# Shaping a minibinder for a bacterial HTH cro/C1-type protein

Target, a bacterial HTH cro/C1-type domain-containing protein: MTINTHIEIRLKNPIHPGNFIKYEVIEPLALSVTSAANILGVSRATLSALLNERAHLSPEMALRIEKAFGVSMDTLMRMQSSYDIAQTRKRAAEIKVAPYSKKSIEPNTATRKN

Starting binder, 87 residues: SPLSPEQLAALRKIWRKIAKKLGPYDAWGVVSNFVGAVEKGIDNELIVIDEDDDDDDDDGYTELYVLPEQAAHARKVRRELFREYLQ

This is the structural model for those sequences.
């Protein structure tokens, strides 16, 4: 178990997890998309969308890949999370939120307003 | 194009830090993510900071730059590092 391990990893522009799965899992096993989809118990269209980076890697798909190919679900979900973080940070200027100041707000003042 | 000795040392150090703290699959994932980003031309730098590293210089900071033409060699080294771990 690795809780608060004091390691920081910085990669500004991570790849979509579909790219990793295509080139590090499926291609080394010489599997067609059709064969891999059958193994994973999903439609070819579903897997193709992931491998072509048009669909998110879902937790269920990550578990299917772990069961079938041995790649940790945790590792795969961290890749999806890293990708989502990077994509969201590219939109940072569009997301307008001011810092909360605890010292400026009395306990009986609502910190949440509509 | 091959990695320089300095790049190889940084890559091995990054691998060791991640594998020790998070496990070999996370090291595989992080390094493969980086190499993939270099291949796509969307990134060229990976930084790992591990405060507890006992064989590092300052602060446990390790930086690795890889050029797109070096990505194939970096991928080969990454695969070799993973195989060594499994043995």
């Amino acid at each position: 178990m690795t809780i608060n391990t004091h390691i920081e990893i910085r990669l500004k522009n991570p790849i979509h997890p579909g790219n990793f799965i295509k080139y590090e899992v499926i291609e080394p096993l010489a599997l067609s998309v059709t064969s891999a989809a059958n193994i994973l118990g999903v439609s070819r269209a579903t897997l193709s969308a992931l491998l072509n980076e048009r669909a998110h890697l879902s937790p269920e798909m990550a578990l299917r890949i772990e069961k079938a190919f041995g790649v940790s679900m945790d590792t795969l979900m961290r890749m999806q999370s890293s990708y989502d973080i990077a994509q969201t940070r590219k939109r940072a200027a569009e997301i307008k939120v001011a810092p909360y100041s605890k010292k400026s707000i009395e306990p009986n003042t609502a910190t949440r307003k509509n | 194009s091959p990695l320089s000795p300095e790049q190889l040392a940084a890559l091995r150090k990054i691998w060791r830090k991640i594998a020790k703290k998070l496990g070999p699959y996370d090291a595989w994932g992080v390094v493969s993510n980086f190499v993939g980003a270099v291949e796509k031309g969307i990134d060229n730098e990976l930084i790992v900071i591990d405060e507890d590293d006992d064989d590092d210089d300052d602060d446990g900071y390790t930086e690795l730059y890889v050029l797109p033409e070096q990505a194939a060699h970096a991928r080969k080294v990454r695969r070799e590092l993973f195989r060594e771990y499994l043995q």

The site comprised an extended stretch of the target, from Ile7 to Ile15, and a helical face bearing Phe20, Glu24, Thr75 and Arg78. The binder's first strand paired with target Glu8 and Arg10, while its second helix lay across both regions.

Structures and binding effects alike were computed, not measured. Each mutant was made from the best design so far, called the parent.

## The second helix and its surroundings

The first mutant combined Tyr25→Asp and Lys76→Ala. Binder Tyr25 had rested on target Val71, whereas Lys76 had no steady partner. The pair was predicted to bind better and became the parent. Asp25 only grazed target Ser72 and Thr75, suggesting that a large ring was unnecessary, though neither swap was tested alone.

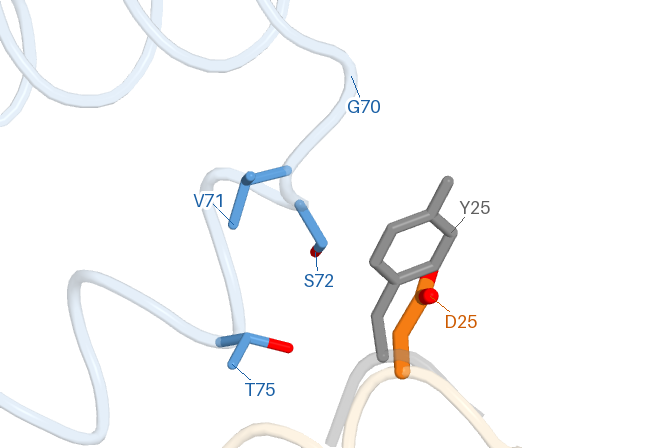
Tyr25→Asp near target Val71, Ser72 and Thr75, with the old side chain gray, the new one orange and target residues blue. Throughout, dashed lines are the polar contacts of just the one model drawn; the text goes by what most predictions agree on, which may be fewer bonds.

Leu22→Met, Asp43→Lys, Leu46→Gln and Asp50→Arg came together. The leucines had touched target Ile7 and Leu11, respectively, Asp43's backbone had bonded to target Asn13, and Asp50 had brushed target His6 and Ile7. This mutant was far inferior by the score. It could not be placed reliably, so harm from putting polar glutamine against Leu11 remained a guess.

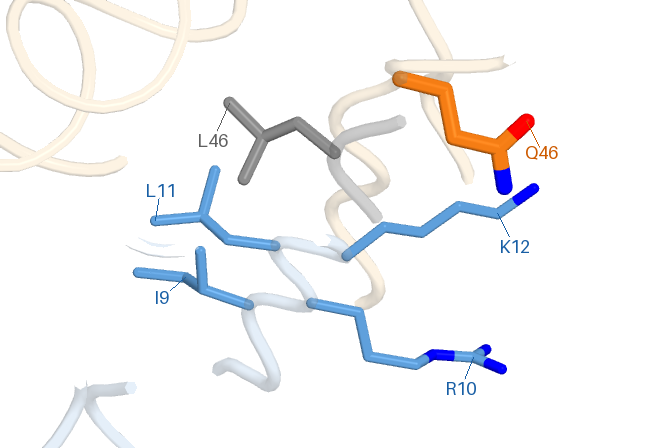
Leu46→Gln beside target Ile9, Arg10, Leu11 and Lys12.

Another mutant carried Ile18→Arg, Ser32→Ala, Lys40→Glu and Asp50→Asn. Ile18 had contacted target Ile9, Ser32 had met target Phe20 and Glu24, and Lys40 had formed a salt bridge with target Glu53; Asp50 was peripheral. Predicted binding was much worse. No dependable arrangement emerged, but charging a hydrophobic contact or reversing a paired charge could have contributed.

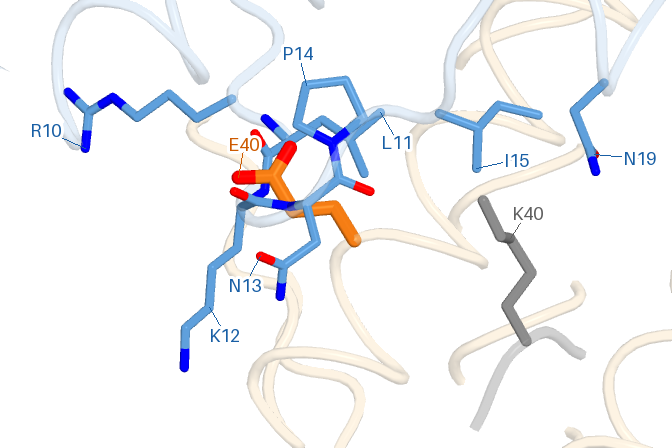
Lys40→Glu overlaid on the parent's pose, near target Asn13, Ile15 and Asn19.

Asn33→Ser shortened a second-helix residue that had lain against target Leu11 and Pro14 and hydrogen-bonded to the backbone of target Ile15. The swap was expected to enhance affinity and was kept. Serine preserved the bond while shedding the other contacts, so it probably fitted this spot with less crowding.

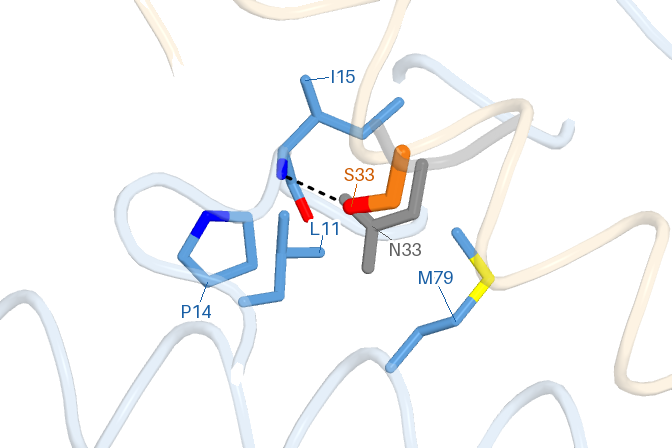
Asn33→Ser among target Leu11, Pro14, Ile15 and Met79.

## The start of the binder's strand

Lys17→Ile accompanied Asn44→His. Binder Lys17 had skimmed target Ile7, while Asn44 had nestled against target Asn13 and bonded to its backbone. The mutant was predicted to bind more weakly. Ile17 settled onto Ile7, but His44 had no stable contact and neighboring hydrogen bonds rearranged, perhaps outweighing the added packing.

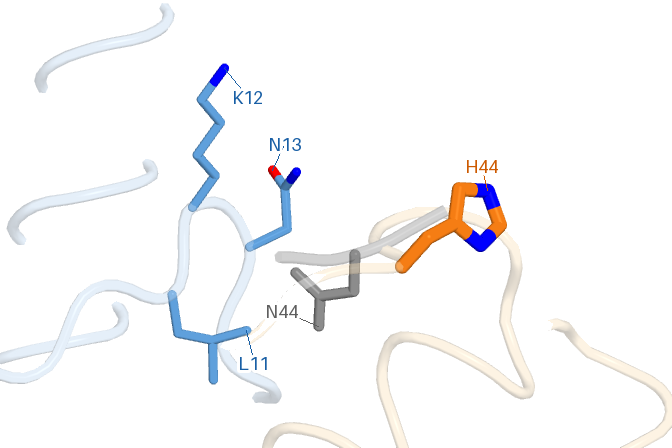
Asn44→His beside target Leu11, Lys12 and Asn13.

Asn44→Ala, made alone, removed the amide that had bonded to target Asn13. It proved inferior by the score. Alanine scarcely reached target Lys12, and a new salt bridge from binder Asp43 to that lysine apparently could not replace asparagine's hold.

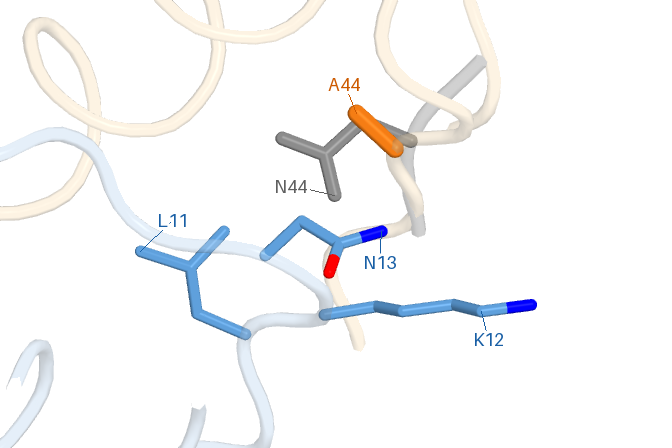
Asn44→Ala with target Leu11, Lys12 and Asn13.

Asn44→Phe was then paired with Glu45→Val, where the glutamate had touched target Lys12 and paired with it backbone to backbone. Together they were expected to reduce affinity sharply. The model offered no trustworthy complex, although losing Asn44's hydrogen bond was again a plausible cost.

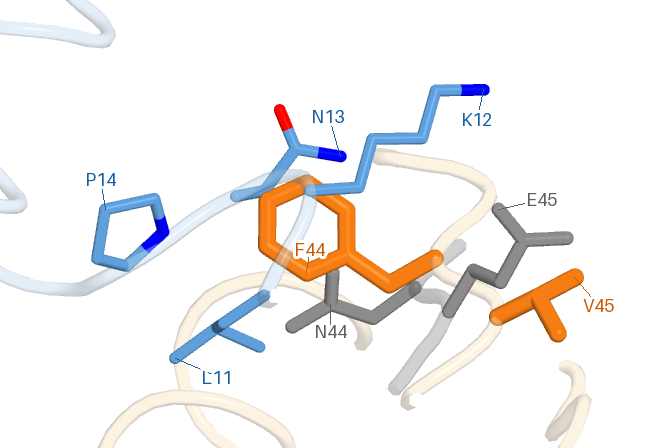
Asn44→Phe and Glu45→Val overlaid on the parent's pose, alongside target Leu11 through Pro14.

## Across the target's helical face

Asp26→Ser and Gly29→Tyr altered the second helix. Asp26 had hydrogen-bonded to target Thr75 and paired with target Arg78, while Gly29 had lightly touched target Phe20, Thr75 and Met79. The result was predicted to bind worse. Tyr29 reached target Met79 and Ser82, but Ser26 kept neither of aspartate's bonds. Either that loss or the added bulk may have been responsible.

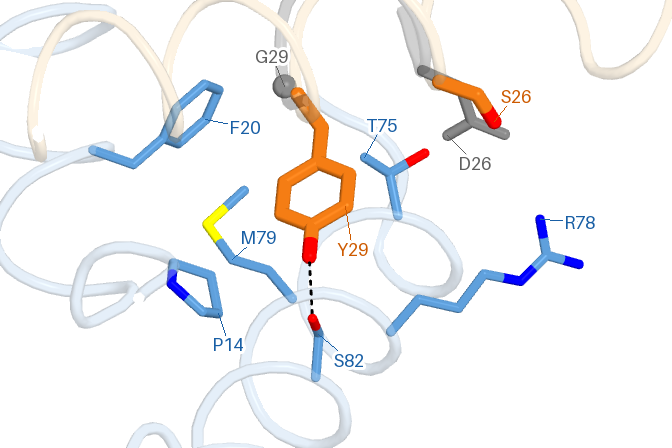
Gly29→Tyr and Asp26→Ser facing target Phe20, Thr75, Arg78, Met79 and Ser82.

Ser32→Asn enlarged a residue lying against target Phe20 and Glu24. This single swap was predicted to bind far more weakly. Asn32 retained only the Phe20 contact. Space may have been tight, but the modest contact change did not explain so large a drop.

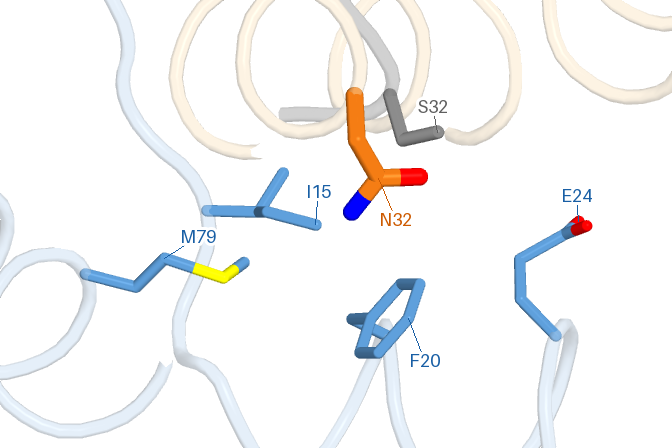
Ser32→Asn amid target Ile15, Phe20, Glu24 and Met79.

Ile18→Phe and Asp25→Glu enlarged residues resting on target Ile9 and Ser72, respectively. By the score, the mutant was greatly inferior. Both contacts survived, and Phe18 also reached target Ile7, so the contacts gave no explanation. Touching more of the target did not guarantee a better prediction.

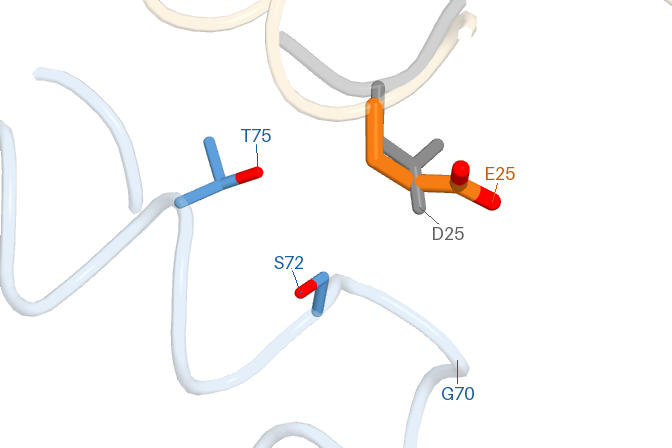
Asp25→Glu near target Gly70, Ser72 and Thr75.

Trp28→Ile came with Arg78→His in the binder's third helix. Trp28 had covered target Phe20, Glu24 and Val71, and binder Arg78 had formed a salt bridge with that glutamate. The swaps were expected to reduce affinity. Ile28 held only Phe20 and His78 hardly reached Glu24, losses that a new bond from binder Ser32 to Glu24 seemingly failed to offset.

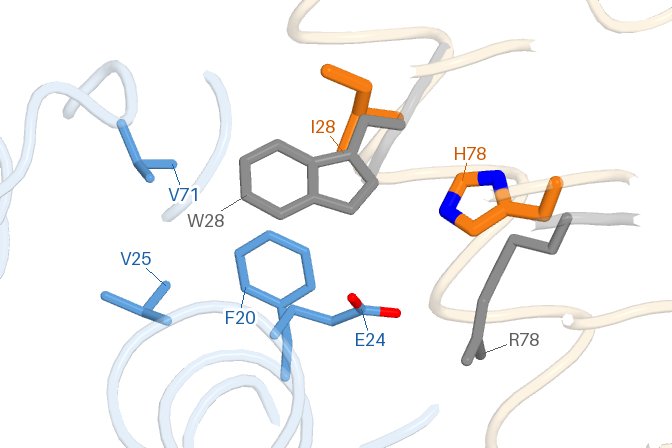
Trp28→Ile and Arg78→His around target Phe20, Glu24 and Val71.

Lys21→Arg, Ser33→Asp, Asn44→Thr and Arg78→His changed the binder's partners for target Ile7, Ile15, Asn13 and Glu24, respectively. Weaker binding was predicted. Arg21 and Asp33 kept their partners, with Asp33 adding packing, but Thr44 bonded to target Lys12 instead and His78 lost touch. The missing salt bridge, the shifted bond or a charge among nonpolar residues could each have mattered.

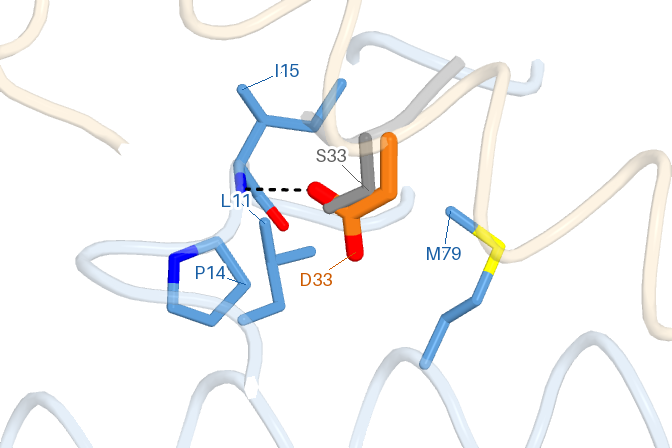
Ser33→Asp among target Leu11, Pro14, Ile15 and Met79.

## The paired strands and the acidic patch

Ile47→Ser changed a strand residue whose backbone had paired with target Arg10. Predicted binding was about the same, and the parent stayed. Serine maintained the pairing, which suggested that the main chain mattered more here than the side chain.

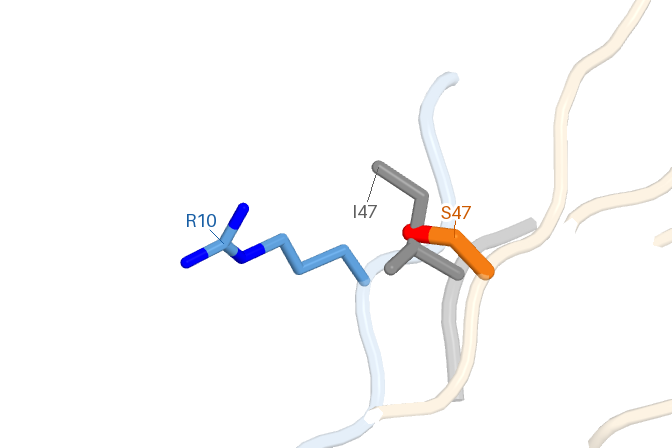
Ile47→Ser opposite target Arg10.

Trp28→Arg, Glu39→Arg, Ile49→Tyr and Glu51→Pro arrived together. Trp28 had lain on target Phe20, Glu24 and Val71, Glu39 had lacked a steady partner, Ile49 had paired with target Glu8, and Glu51 had grazed target His6. The mutant was predicted to bind more tightly and became the parent.

Arg28 touched Phe20 and bonded to Glu24's backbone, Arg39 met target Tyr23, and Tyr49 and Pro51 preserved the earlier contacts. Binder Arg75 and Arg79 gained bonds to Tyr23's backbone, and Arg75 also bridged to target Glu27. Added positive charge probably suited this acidic patch, although no single swap could be credited.

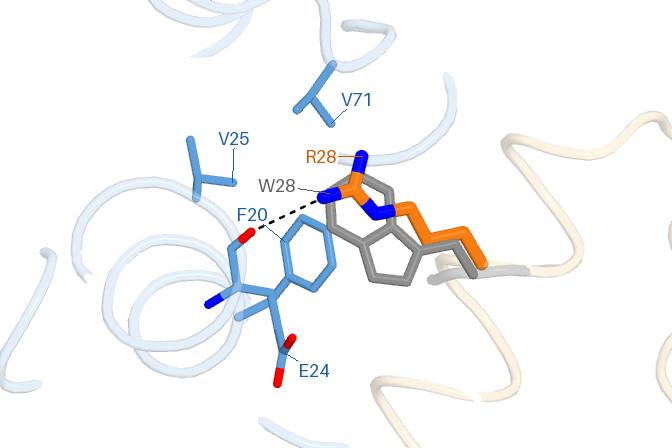
Trp28→Arg beside target Phe20, Glu24 and Val71.

Arg75→Leu replaced the third-helix residue linking target Tyr23, Glu24 and Glu27. It was predicted to bind worse. Leucine made no lasting contact, presumably because it offered neither charge nor side-chain hydrogen bonds.

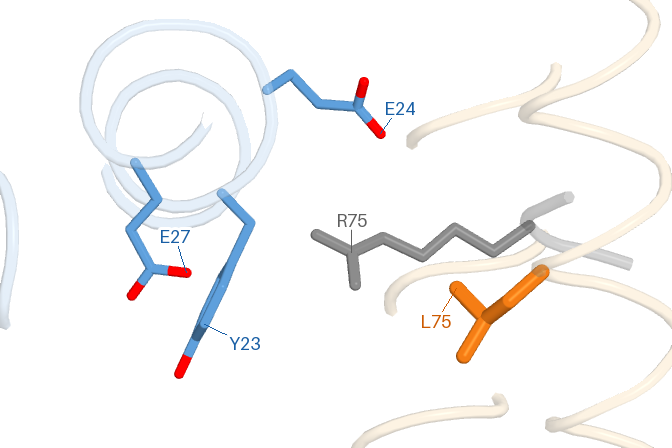
Arg75→Leu facing target Tyr23, Glu24 and Glu27.

## Around target Ile15 and Leu11

Ala37→Asp put a charge where the second helix had just brushed target Asn13 and Ile15. A large reduction in affinity was predicted. Asp37 bonded to target Asn19, but binder Arg75 and Arg79 lost their bonds to target Tyr23, and the bridge to target Glu27 disappeared. Accommodating aspartate may have shifted the binder.

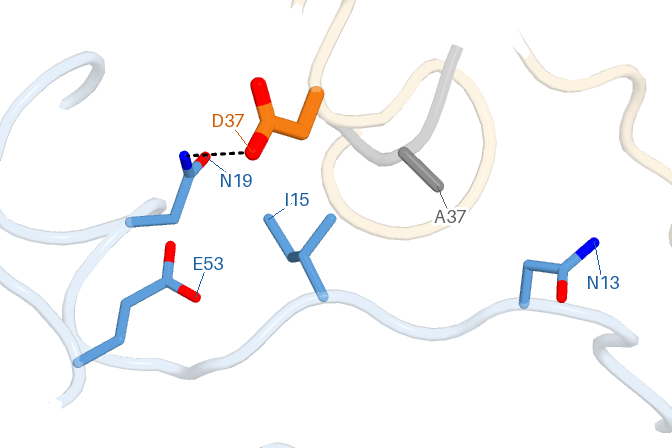
Ala37→Asp near target Asn13, Ile15, Asn19 and Glu53.

Gly36→Glu was combined with Leu46→Gly. Gly36 had sat lightly against target Ile15 and Asn19, and Leu46 against target Ile9, Arg10 and Leu11. The mutant was far inferior by the score. With no reliable placement, crowding at the helix and loosening of the strand were only possible explanations.

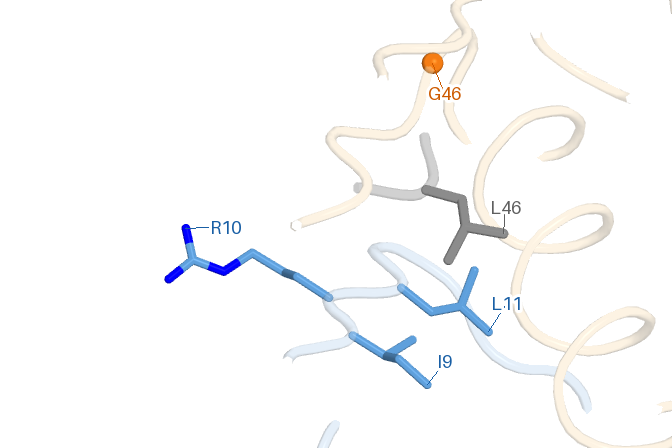
Leu46→Gly overlaid on the parent's pose, beside target Ile9, Arg10 and Leu11.

## The interface as a whole

The best design carried Tyr25→Asp, Trp28→Arg, Asn33→Ser, Glu39→Arg, Ile49→Tyr, Glu51→Pro and Lys76→Ala. It was predicted to bind far better than the start, with a confidently modelled interface.

Its sequence: SPLSPEQLAALRKIWRKIAKKLGPDDARGVVSSFVGAVRKGIDNELIVYDPDDDDDDDDGYTELYVLPEQAAHARAVRRELFREYLQ

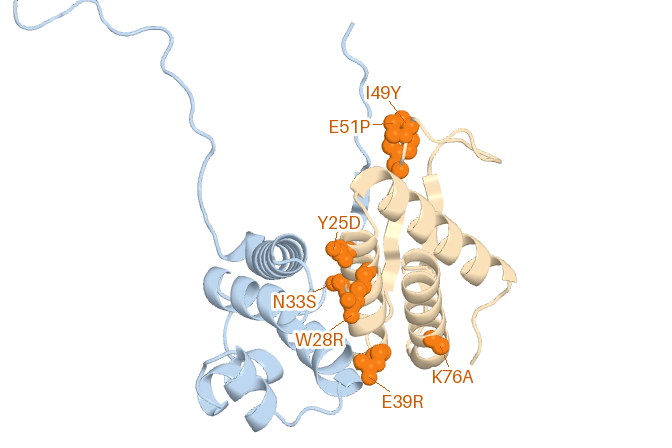
The whole final complex, with the target pale blue, the binder pale orange and side chains differing from the start as orange spheres.

The predictions favored a binder that paired its backbone at positions 47 and 49 with the target's strand and covered target Ile7, Ile9 and Leu11 with hydrophobic side chains at 18, 22, 30, 34 and 48. Charged partners surrounded this core: binder Asp26 for target Arg78, binder Lys40 for target Glu53, and arginines, notably Arg75, for the patch around target Glu24 and Glu27.

They also favored small binder residues at 32, 33 and 37, and asparagine at 44. They disfavored enlarging Ser32, placing an acid at 37 or stripping the charge from 75, and new contacts often failed to make up for lost hydrogen bonds and salt bridges.